# Reading a minibinder's interface with a DUF4286 protein

The starting design is a 65-residue minibinder with three helices, set against a DUF4286 family protein from Flavobacteriaceae.

Target: MQKFGYSFPIDPEKVEDWLNFVKEIKHNRSEEFSQMHARIGVYKESWYLQQRNNTYEVVVYTEAESENFMLNFKNDHSDFSNWFRAQVAKFQTIDLDTEIEMPQLVLDWNS

Starting binder: SPPISKAELHFLVFYVGIALGFDPSPEENAEIDAVMERVEREGMTARQARRAFRRLVRRIKRRRQ

The predicted pose of the binder on its target:
Amino acid sequence: MQKFGYSFPIDPEKVEDWLNFVKEIKHNRSEEFSQMHARIGVYKESWYLQQRNNTYEVVVYTEAESENFMLNFKNDHSDFSNWFRAQVAKFQTIDLDTEIEMPQLVLDWNS
Amino acid sequence: SPPISKAELHFLVFYVGIALGFDPSPEENAEIDAVMERVEREGMTARQARRAFRRLVRRIKRRRQ
């Protein structure tokens, strides 16, 4: 089991629509969401919305079998996963010229 | 600089997916896989891998126009 932390920006004008996407998952599609995570090897995941002045980021913590969960996500072709990936692509933008690195785990305290 | 780790490479490919709308054709998926294989074979650093995927994404987007 491995722990991953990462974040990505969300267009400020799309934040309300993104929150509605989260509500759709929680209220109508939670079982499909759980089944997708099981198929891709994710055990736990938390999403945080961070506002800093005029910017918004989603901060994610994931516990998974391995880093393969990201490739498994890309390659999962269920109706739910196709919808979910389309939503992710709609709300989340990246600048290909910006350095994109996975955050480094520097302290892993467990009780 | 060390070669890109497997986790970092998969993270980069995830971002490539976002940049392409998570709707790559079978041909485009094969191109992504080929770059992944080259990155691993050549022991590319994270910076080198990012450059390779950025070129690929730009090439794909020009073709889609």
């Amino acid at each position: 089991m491995q722990k991953f932390g990462y974040s990505f920006p969300i267009d400020p004008e799309k934040v309300e629509d993104w929150l509605n996407f989260v509500k759709e998952i929680k209220h109508n599609r939670s079982e499909e969401f759980s089944q997708m995570h099981a198929r891709i090897g994710v055990y736990k995941e938390s999403w945080y919305l961070q506002q800093r002045n005029n910017t918004y980021e989603v901060v994610v913590y994931t516990e998974a079998e391995s880093e393969n969960f990201m490739l498994n996500f890309k390659n999962d072709h269920s109706d739910f996963s196709n919808w979910f990936r389309a939503q992710v692509a709609k709300f989340q933008t990246i600048d290909l010229d910006t350095e994109i690195e996975m955050p480094q785990l520097v302290l892993d305290w467990n009780s | 600089s060390p070669p890109i780790s497997k986790a970092e490479l998969h993270f980069l490919v995830f971002y490539v997916g976002i940049a392409l709308g998570f709707d790559p054709s079978p041909e485009e998926n094969a191109e992504i896989d080929a770059v992944m294989e080259r990155v691993e074979r050549e022991g590319m650093t994270a910076r080198q891998a990012r450059r390779a995927f950025r070129r690929l994404v730009r090439r794909i987007k020009r073709r889609r126009q």

The binder's first helix lies across a largely hydrophobic target surface that includes Phe8, Met70, Phe73, Ile94 and Ile100. The following loop and second helix meet the target's helices, while the third helix faces a target loop bearing Leu96, Asp97 and Glu99. All structures here are computed, and every binding outcome comes from evaluating those models rather than from measurement.

Mutations always refer to the binder. Each variant is built on the running best and compared with it.

## F11E, R50H and R54H

Q: Binder Phe11, in helix 1, rests on target Tyr6, Met70 and Ile100 to Met102. In helix 3, Arg50 pairs with target Glu99 and Arg54 touches target Leu96. What happens when all three change?

A: Predicted binding is weaker, so the start remains the running best. The model cannot place this variant reliably. Burying glutamate may be costly, but the histidines could also contribute.

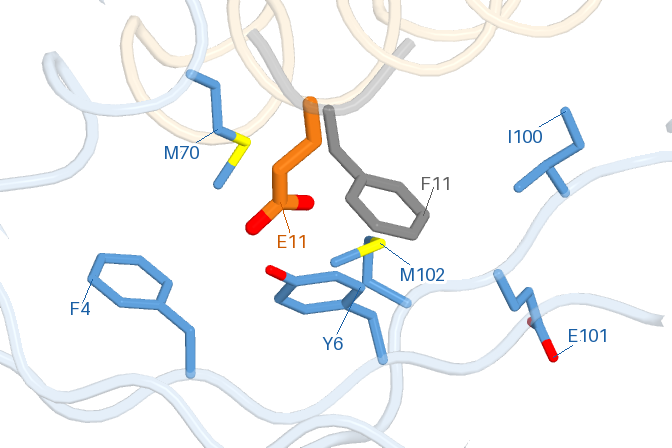
F11E near target Tyr6, Met70 and Met102, with the old side chain gray, the new one orange and target residues blue. Here and below, any dashes link polar atoms that lie close in one sampled model; only those that persist from model to model count as bonds in the text.

## A7W, F11V and V57M

Q: Binder Ala7, in helix 1, touches target Glu67, and Val57, in helix 3, touches target Leu96. What if both grow while Phe11 shrinks?

A: Predicted binding hardly changes, and the start stays. Trp7 spreads over target Phe4, Tyr6, Phe69, Met70 and Met102. Val11 keeps only target Met102, and Met57 grazes Leu96. The new ring may compensate for the lost one.

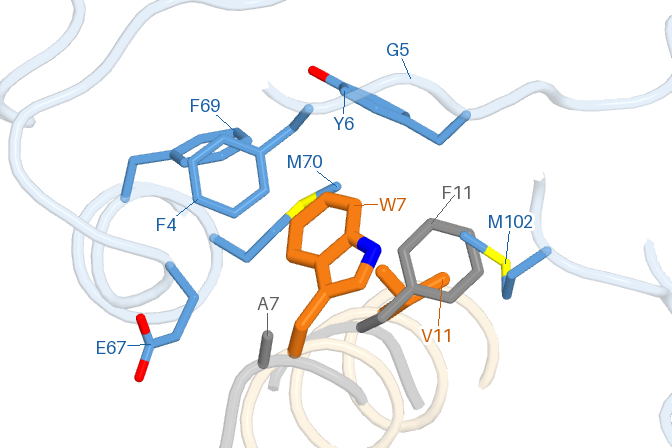
A7W and F11V with target Phe4, Tyr6, Met70 and Met102.

## P24E

Q: Binder Pro24, in the loop after helix 1, has no lasting target contact. Does glutamate make a difference?

A: P24E is predicted to improve binding and becomes the running best. Glu24 only brushes target Lys74, while binder Arg54 gains a salt bridge to target Asp97. Charge attraction or a freer loop might help, though the contacts settle neither.

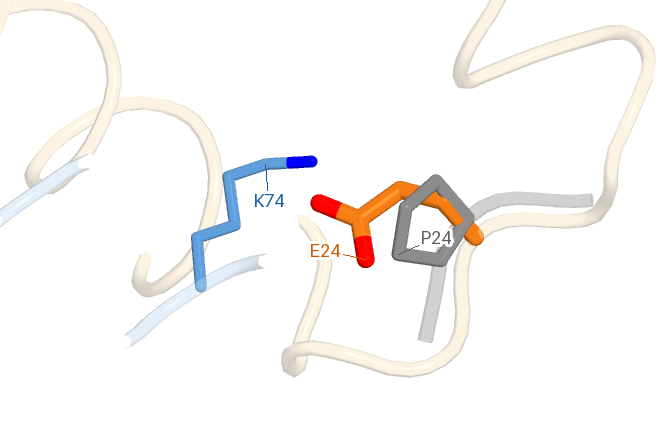
P24E beside target Lys74.

## Y15I

Q: Binder Tyr15, in helix 1, hydrogen-bonds to the backbone of target Ser7 and contacts Phe8, Ile94, Leu96 and Ile100. How does isoleucine compare?

A: Predicted binding is stronger, and Y15I is carried forward. Ile15 gives up the hydrogen bond but still meets target Phe8, Ile94 and Leu96. Removing the broad ring may let the helix settle more comfortably.

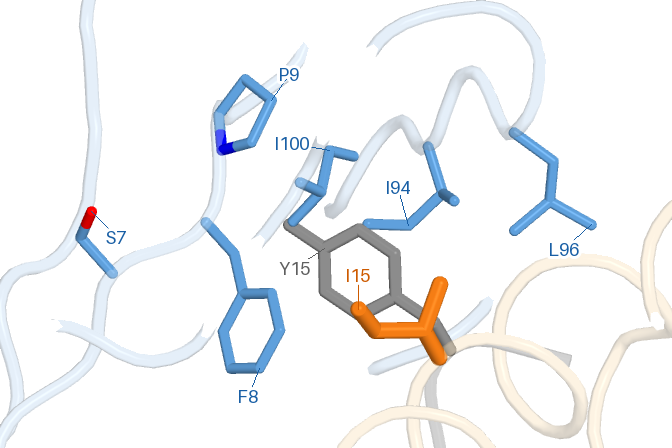
Y15I among target Ser7, Phe8, Ile94 and Leu96.

## F14L, V39I and R54K

Q: Binder Phe14, in helix 1, meets target Phe8 and Phe73, and Arg54 meets target Leu96 and Asp97. Val39, in helix 2, has no steady partner on the target. What do three conservative mutations do?

A: Together they are predicted to improve binding, and all join the running best. Leu14 adds target Met70, Lys54 keeps the Asp97 salt bridge, and Ile39 stays off the interface. Binder Glu24 now pairs with target Lys74. Leucine may fit more snugly, but its contribution is not isolated.

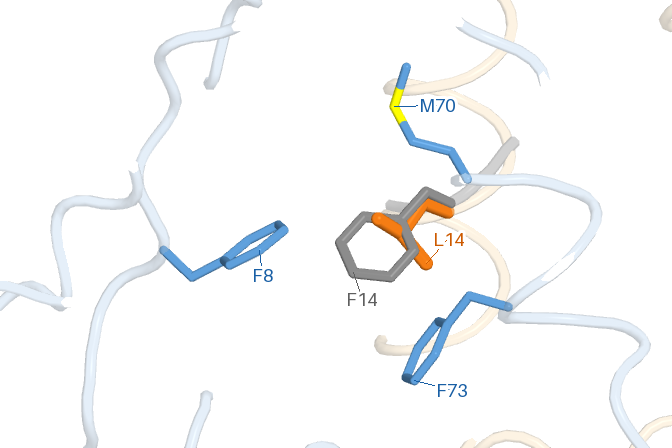
F14L with target Phe8, Met70 and Phe73.

## H10A, F11V and E24L

Q: Binder His10, in helix 1, hydrogen-bonds to the backbone of target Glu67 and lies against Asn68, Met70 and Leu71. What if it changes along with Phe11 in its hydrophobic patch and Glu24 beside target Lys74?

A: Predicted binding is much weaker, and the variant is dropped. Ala10 retains only target Met70, Val11 loses target Tyr6, Phe8 and Glu101, and Leu24 has no stable contact. These losses probably add up.

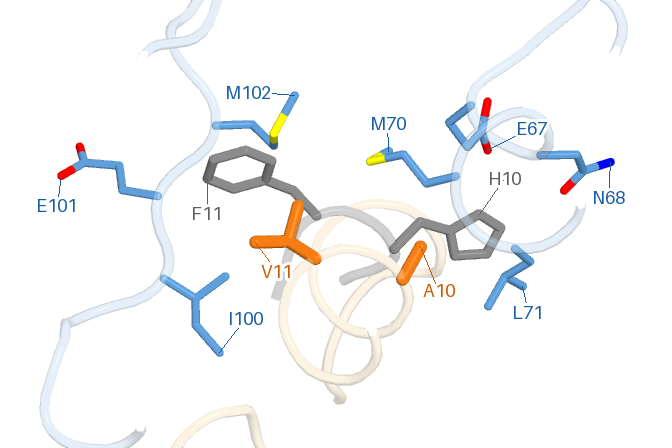
H10A and F11V near target Glu67, Met70, Leu71 and Met102.

## F11W

Q: Binder Phe11 spans target Tyr6, Phe8, Met70 and Ile100 to Met102. How does a larger ring fare?

A: F11W is predicted to be harmless but offers no gain, so Phe11 stays. Trp11 holds target Tyr6, Met70 and Met102, suggesting that another aromatic can cover enough of this patch.

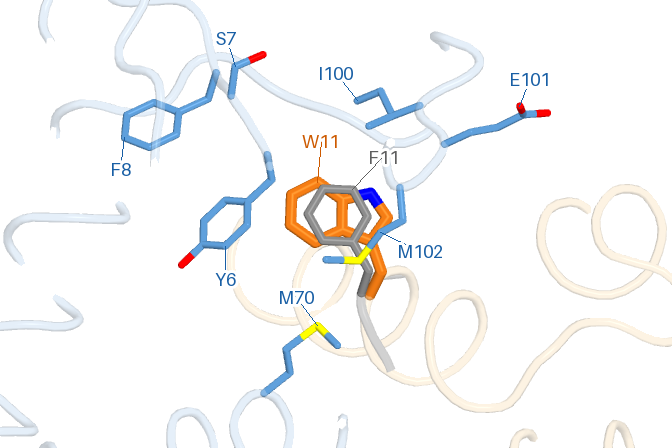
F11W with target Tyr6, Met70 and Met102.

## F11R

Q: The patch under binder Phe11 includes target Glu101. What does arginine do there?

A: It is predicted to impair binding and is not kept. Arg11 hydrogen-bonds to the backbone of target Ser7, Glu99 and Glu101, but leaves Tyr6, Phe8 and Met102. Polar bonds apparently cannot repay the lost packing.

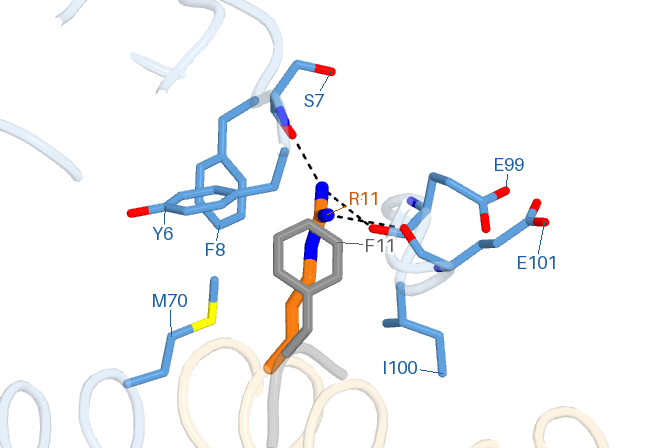
F11R near target Ser7, Glu99 and Glu101.

## F11M

Q: What about methionine, hydrophobic but ringless, on the same patch in place of binder Phe11?

A: Predicted binding weakens, so Phe11 remains. Met11 reaches target Tyr6, Met70, Ile100 and Met102 but misses Phe8 and Glu101. A flat, rigid ring probably fills this space better than a flexible chain.

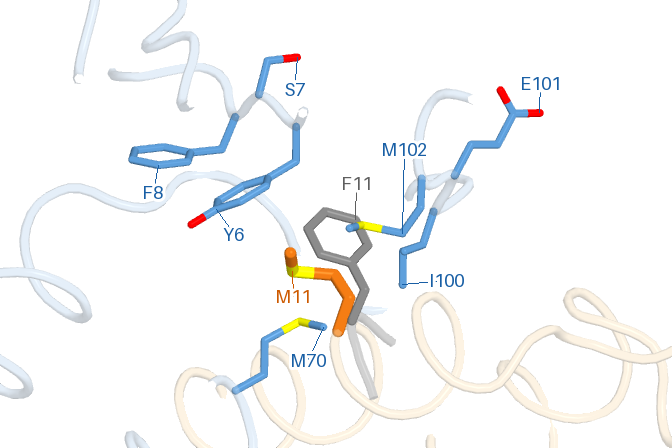
F11M with target Tyr6, Met70, Ile100 and Met102.

## I18N, E24V and K54N

Q: Binder Ile18, in helix 1, sits against target Phe8, Val88 and Ile94, while Glu24 and Lys54 pair with target Lys74 and Asp97. What follows from replacing all three?

A: The combination is predicted to be very harmful and is discarded. Asn18 hydrogen-bonds to target Gln92 but leaves Phe8 and Val88. Both salt bridges go, although Asn54 hydrogen-bonds to target Asp97. Lost hydrophobic and charged contacts may share the cost.

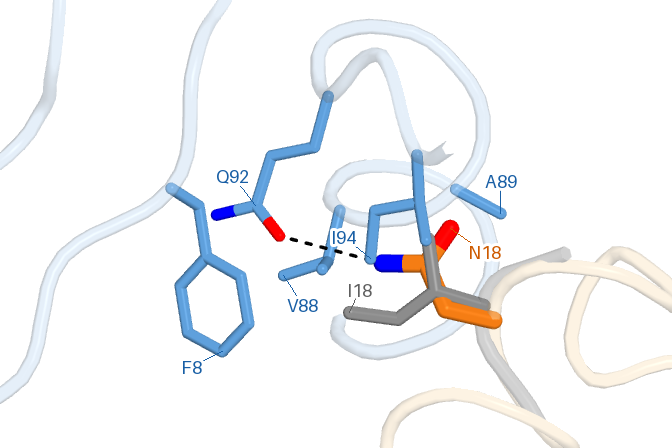
I18N among target Phe8, Val88, Gln92 and Ile94.

## R50W

Q: Binder Arg50 leans on target Glu99. Does tryptophan change the picture?

A: Predicted binding is about the same, and Arg50 stays. Trp50 contacts target Leu96 and Ile100 and hydrogen-bonds to the Thr98 backbone. Losses elsewhere, including binder Lys54's salt bridge, may cancel these gains.

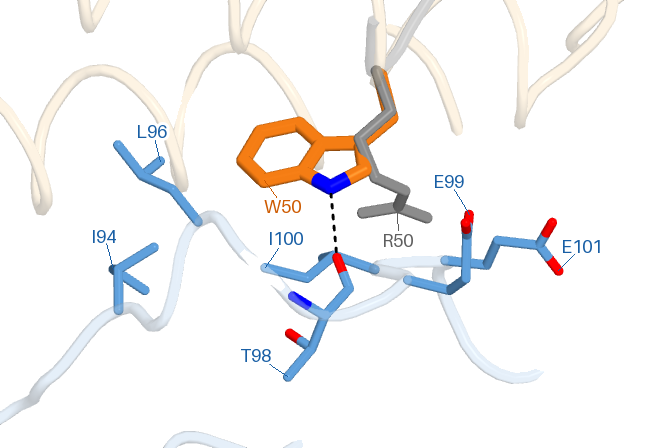
R50W near target Leu96, Thr98 and Ile100.

## F22R

Q: Binder Phe22, in the loop after helix 1, nestles among target Phe73, Lys74, Arg85 and Val88. How does arginine fare?

A: F22R is predicted to impair binding severely and is dropped. Arg22 touches only target Arg85, and binder Glu24 loses its salt bridge. Arginine likely forfeits the ring's packing while bringing positive charge to an already positive site.

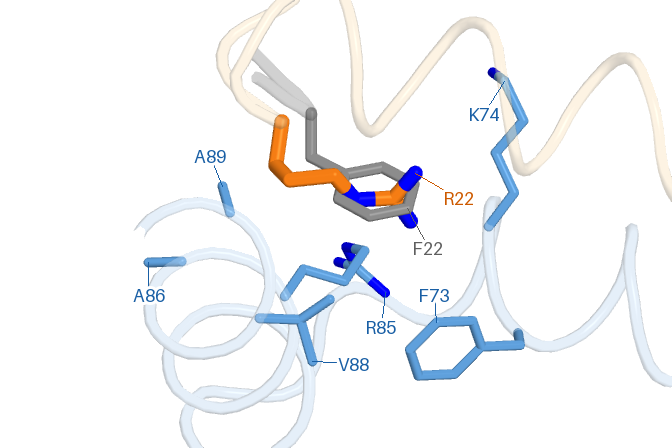
F22R with target Phe73, Lys74, Arg85 and Val88.

## M36Q

Q: Binder Met36, in helix 2, skims target Leu71. What does polar glutamine do?

A: It is predicted to be harmless, and the running best stands. Gln36 skims the same residue, so this position seems peripheral. Binder Glu24's salt bridge also disappears, suggesting that it is dispensable.

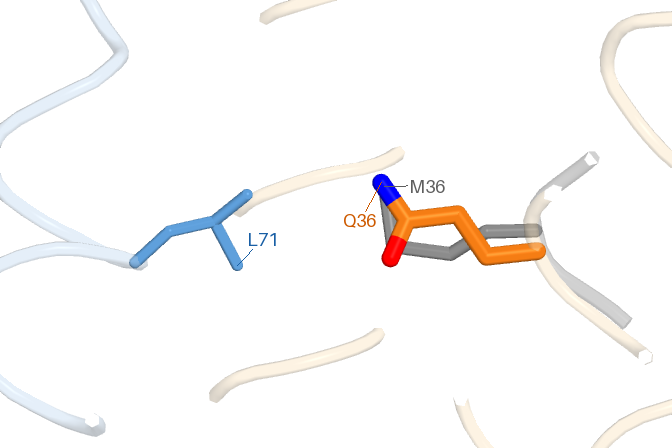
M36Q beside target Leu71.

## I15R, I32E and R50Q

Q: Binder Ile15 now contacts target Ile94 and Ile100. Ile32, in helix 2, grazes target Lys74, and Arg50 touches target Glu99. What comes of this polar trio?

A: Predicted binding holds level, and none is kept. Arg15 lies along target Ile94 and Leu96, Arg15 and Gln50 both hydrogen-bond to the target's Thr98 backbone, and Glu32 pairs with target Lys74. These gains may offset losses such as binder Arg58's salt bridge to target Asp97.

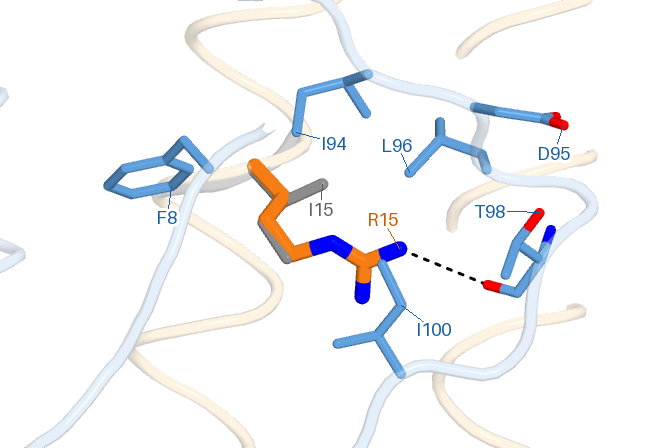
I15R near target Ile94, Leu96 and Thr98.

## I15M

Q: What if methionine replaces binder Ile15 against target Ile94 and Ile100?

A: No real change in binding is predicted, so Ile15 stays. Met15 keeps the same partners, suggesting that branching matters little here.

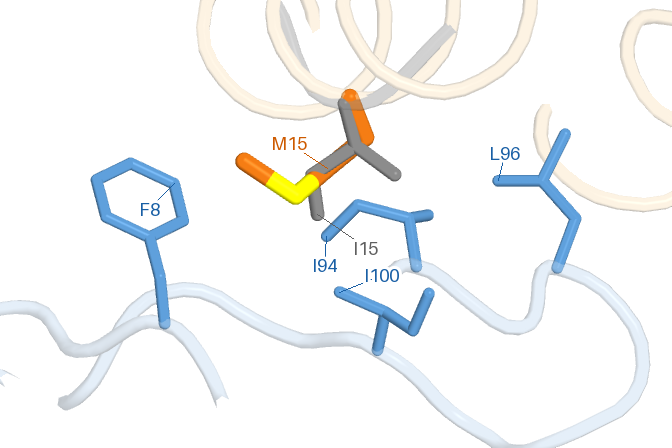
I15M with target Ile94 and Ile100.

## F11W, F22R and E24D

Q: Binder Phe11 covers the patch around target Met70, Phe22 lies by target Phe73, and Glu24 pairs with target Lys74. How do their replacements combine?

A: Predicted binding is far weaker, and the variant is set aside. Trp11 keeps its patch, but Arg22 meets only target Ala86 and Asp24 finds no steady partner. The single mutations point to F22R as the likely main cause.

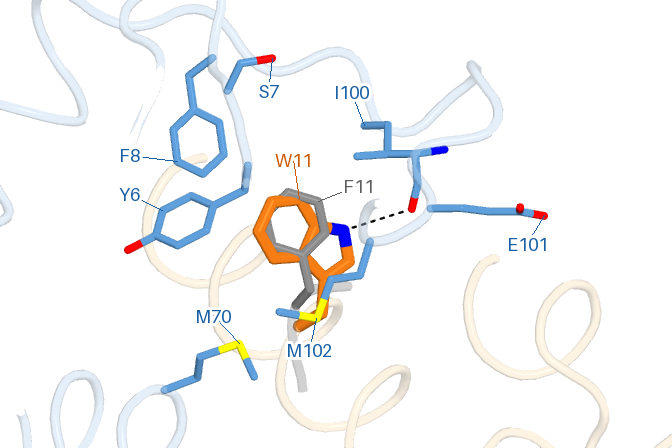
F11W among target Tyr6, Phe8, Met70 and Ile100.

## H10D, V13A and K54R

Q: Binder His10 bonds to the backbone of target Glu67, Val13 in helix 1 touches target Leu71 and Lys74, and Lys54 pairs with target Asp97. What do these mutations do together?

A: They are predicted to be harmful and are not adopted. Asp10 loses the hydrogen bond and puts negative charge near target Glu67, while Ala13 scarcely reaches Lys74. Arg54 keeps the salt bridge, so the helix 1 changes are the likelier cause.

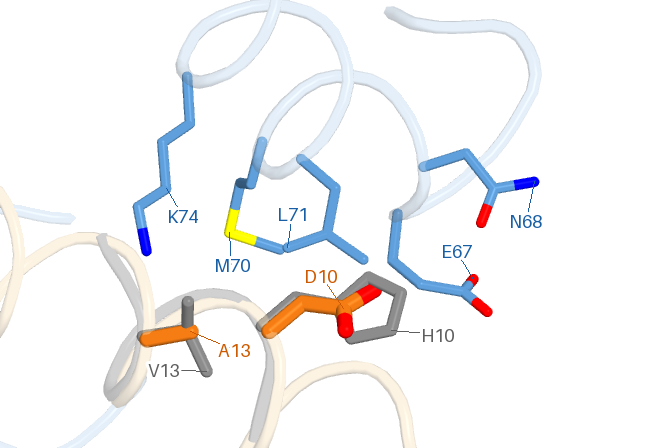
H10D and V13A near target Glu67, Leu71 and Lys74.

## F22E

Q: Binder Phe22 has target Lys74 and Arg85 as neighbors, alongside Phe73 and Val88. How does a negative charge fare?

A: F22E is predicted to impair binding, so Phe22 remains. Glu22 makes no lasting target contact. With both charges faring poorly, hydrophobic packing seems to be what counts here.

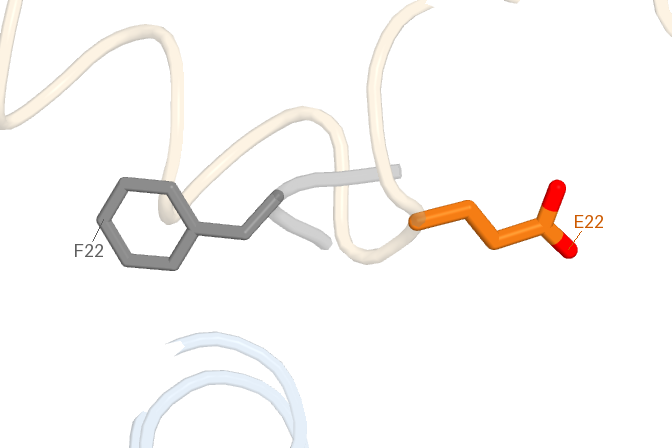
F22E, with the old binder overlaid on the new pose and no target residue close enough to draw.

## What this target wants

The overall best carries F14L, Y15I, P24E, V39I and R54K. Its modelled interface is confident, and its predicted binding is much stronger than the start's.

Final binder: SPPISKAELHFLVLIVGIALGFDESPEENAEIDAVMERIEREGMTARQARRAFKRLVRRIKRRRQ

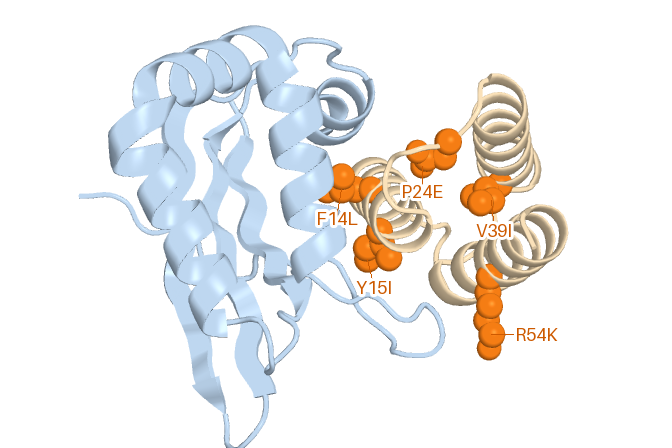
The final complex, with the target pale blue, the binder pale orange and mutated side chains as orange spheres.

The predictions favor aromatic anchors at binder positions 11 and 22: phenylalanine or tryptophan against target Tyr6, Met70 and Met102, and phenylalanine between target Phe73 and Arg85. Between them, isoleucine or methionine suits binder position 15. Binder Leu14 and Ile18 complete the hydrophobic face, and His10 bonds to the target backbone, though these three were changed only in combinations.

At the rim, the models favor glutamate over proline at binder position 24, near target Lys74, and a positive residue at 54 pairs with target Asp97. Binder positions 36 and 50 appear tolerant. The predictions argue against charges at either anchor, against giving up the ring at 11 without replacement packing, and, more tentatively, against an acid at 10 or a small polar residue at 18.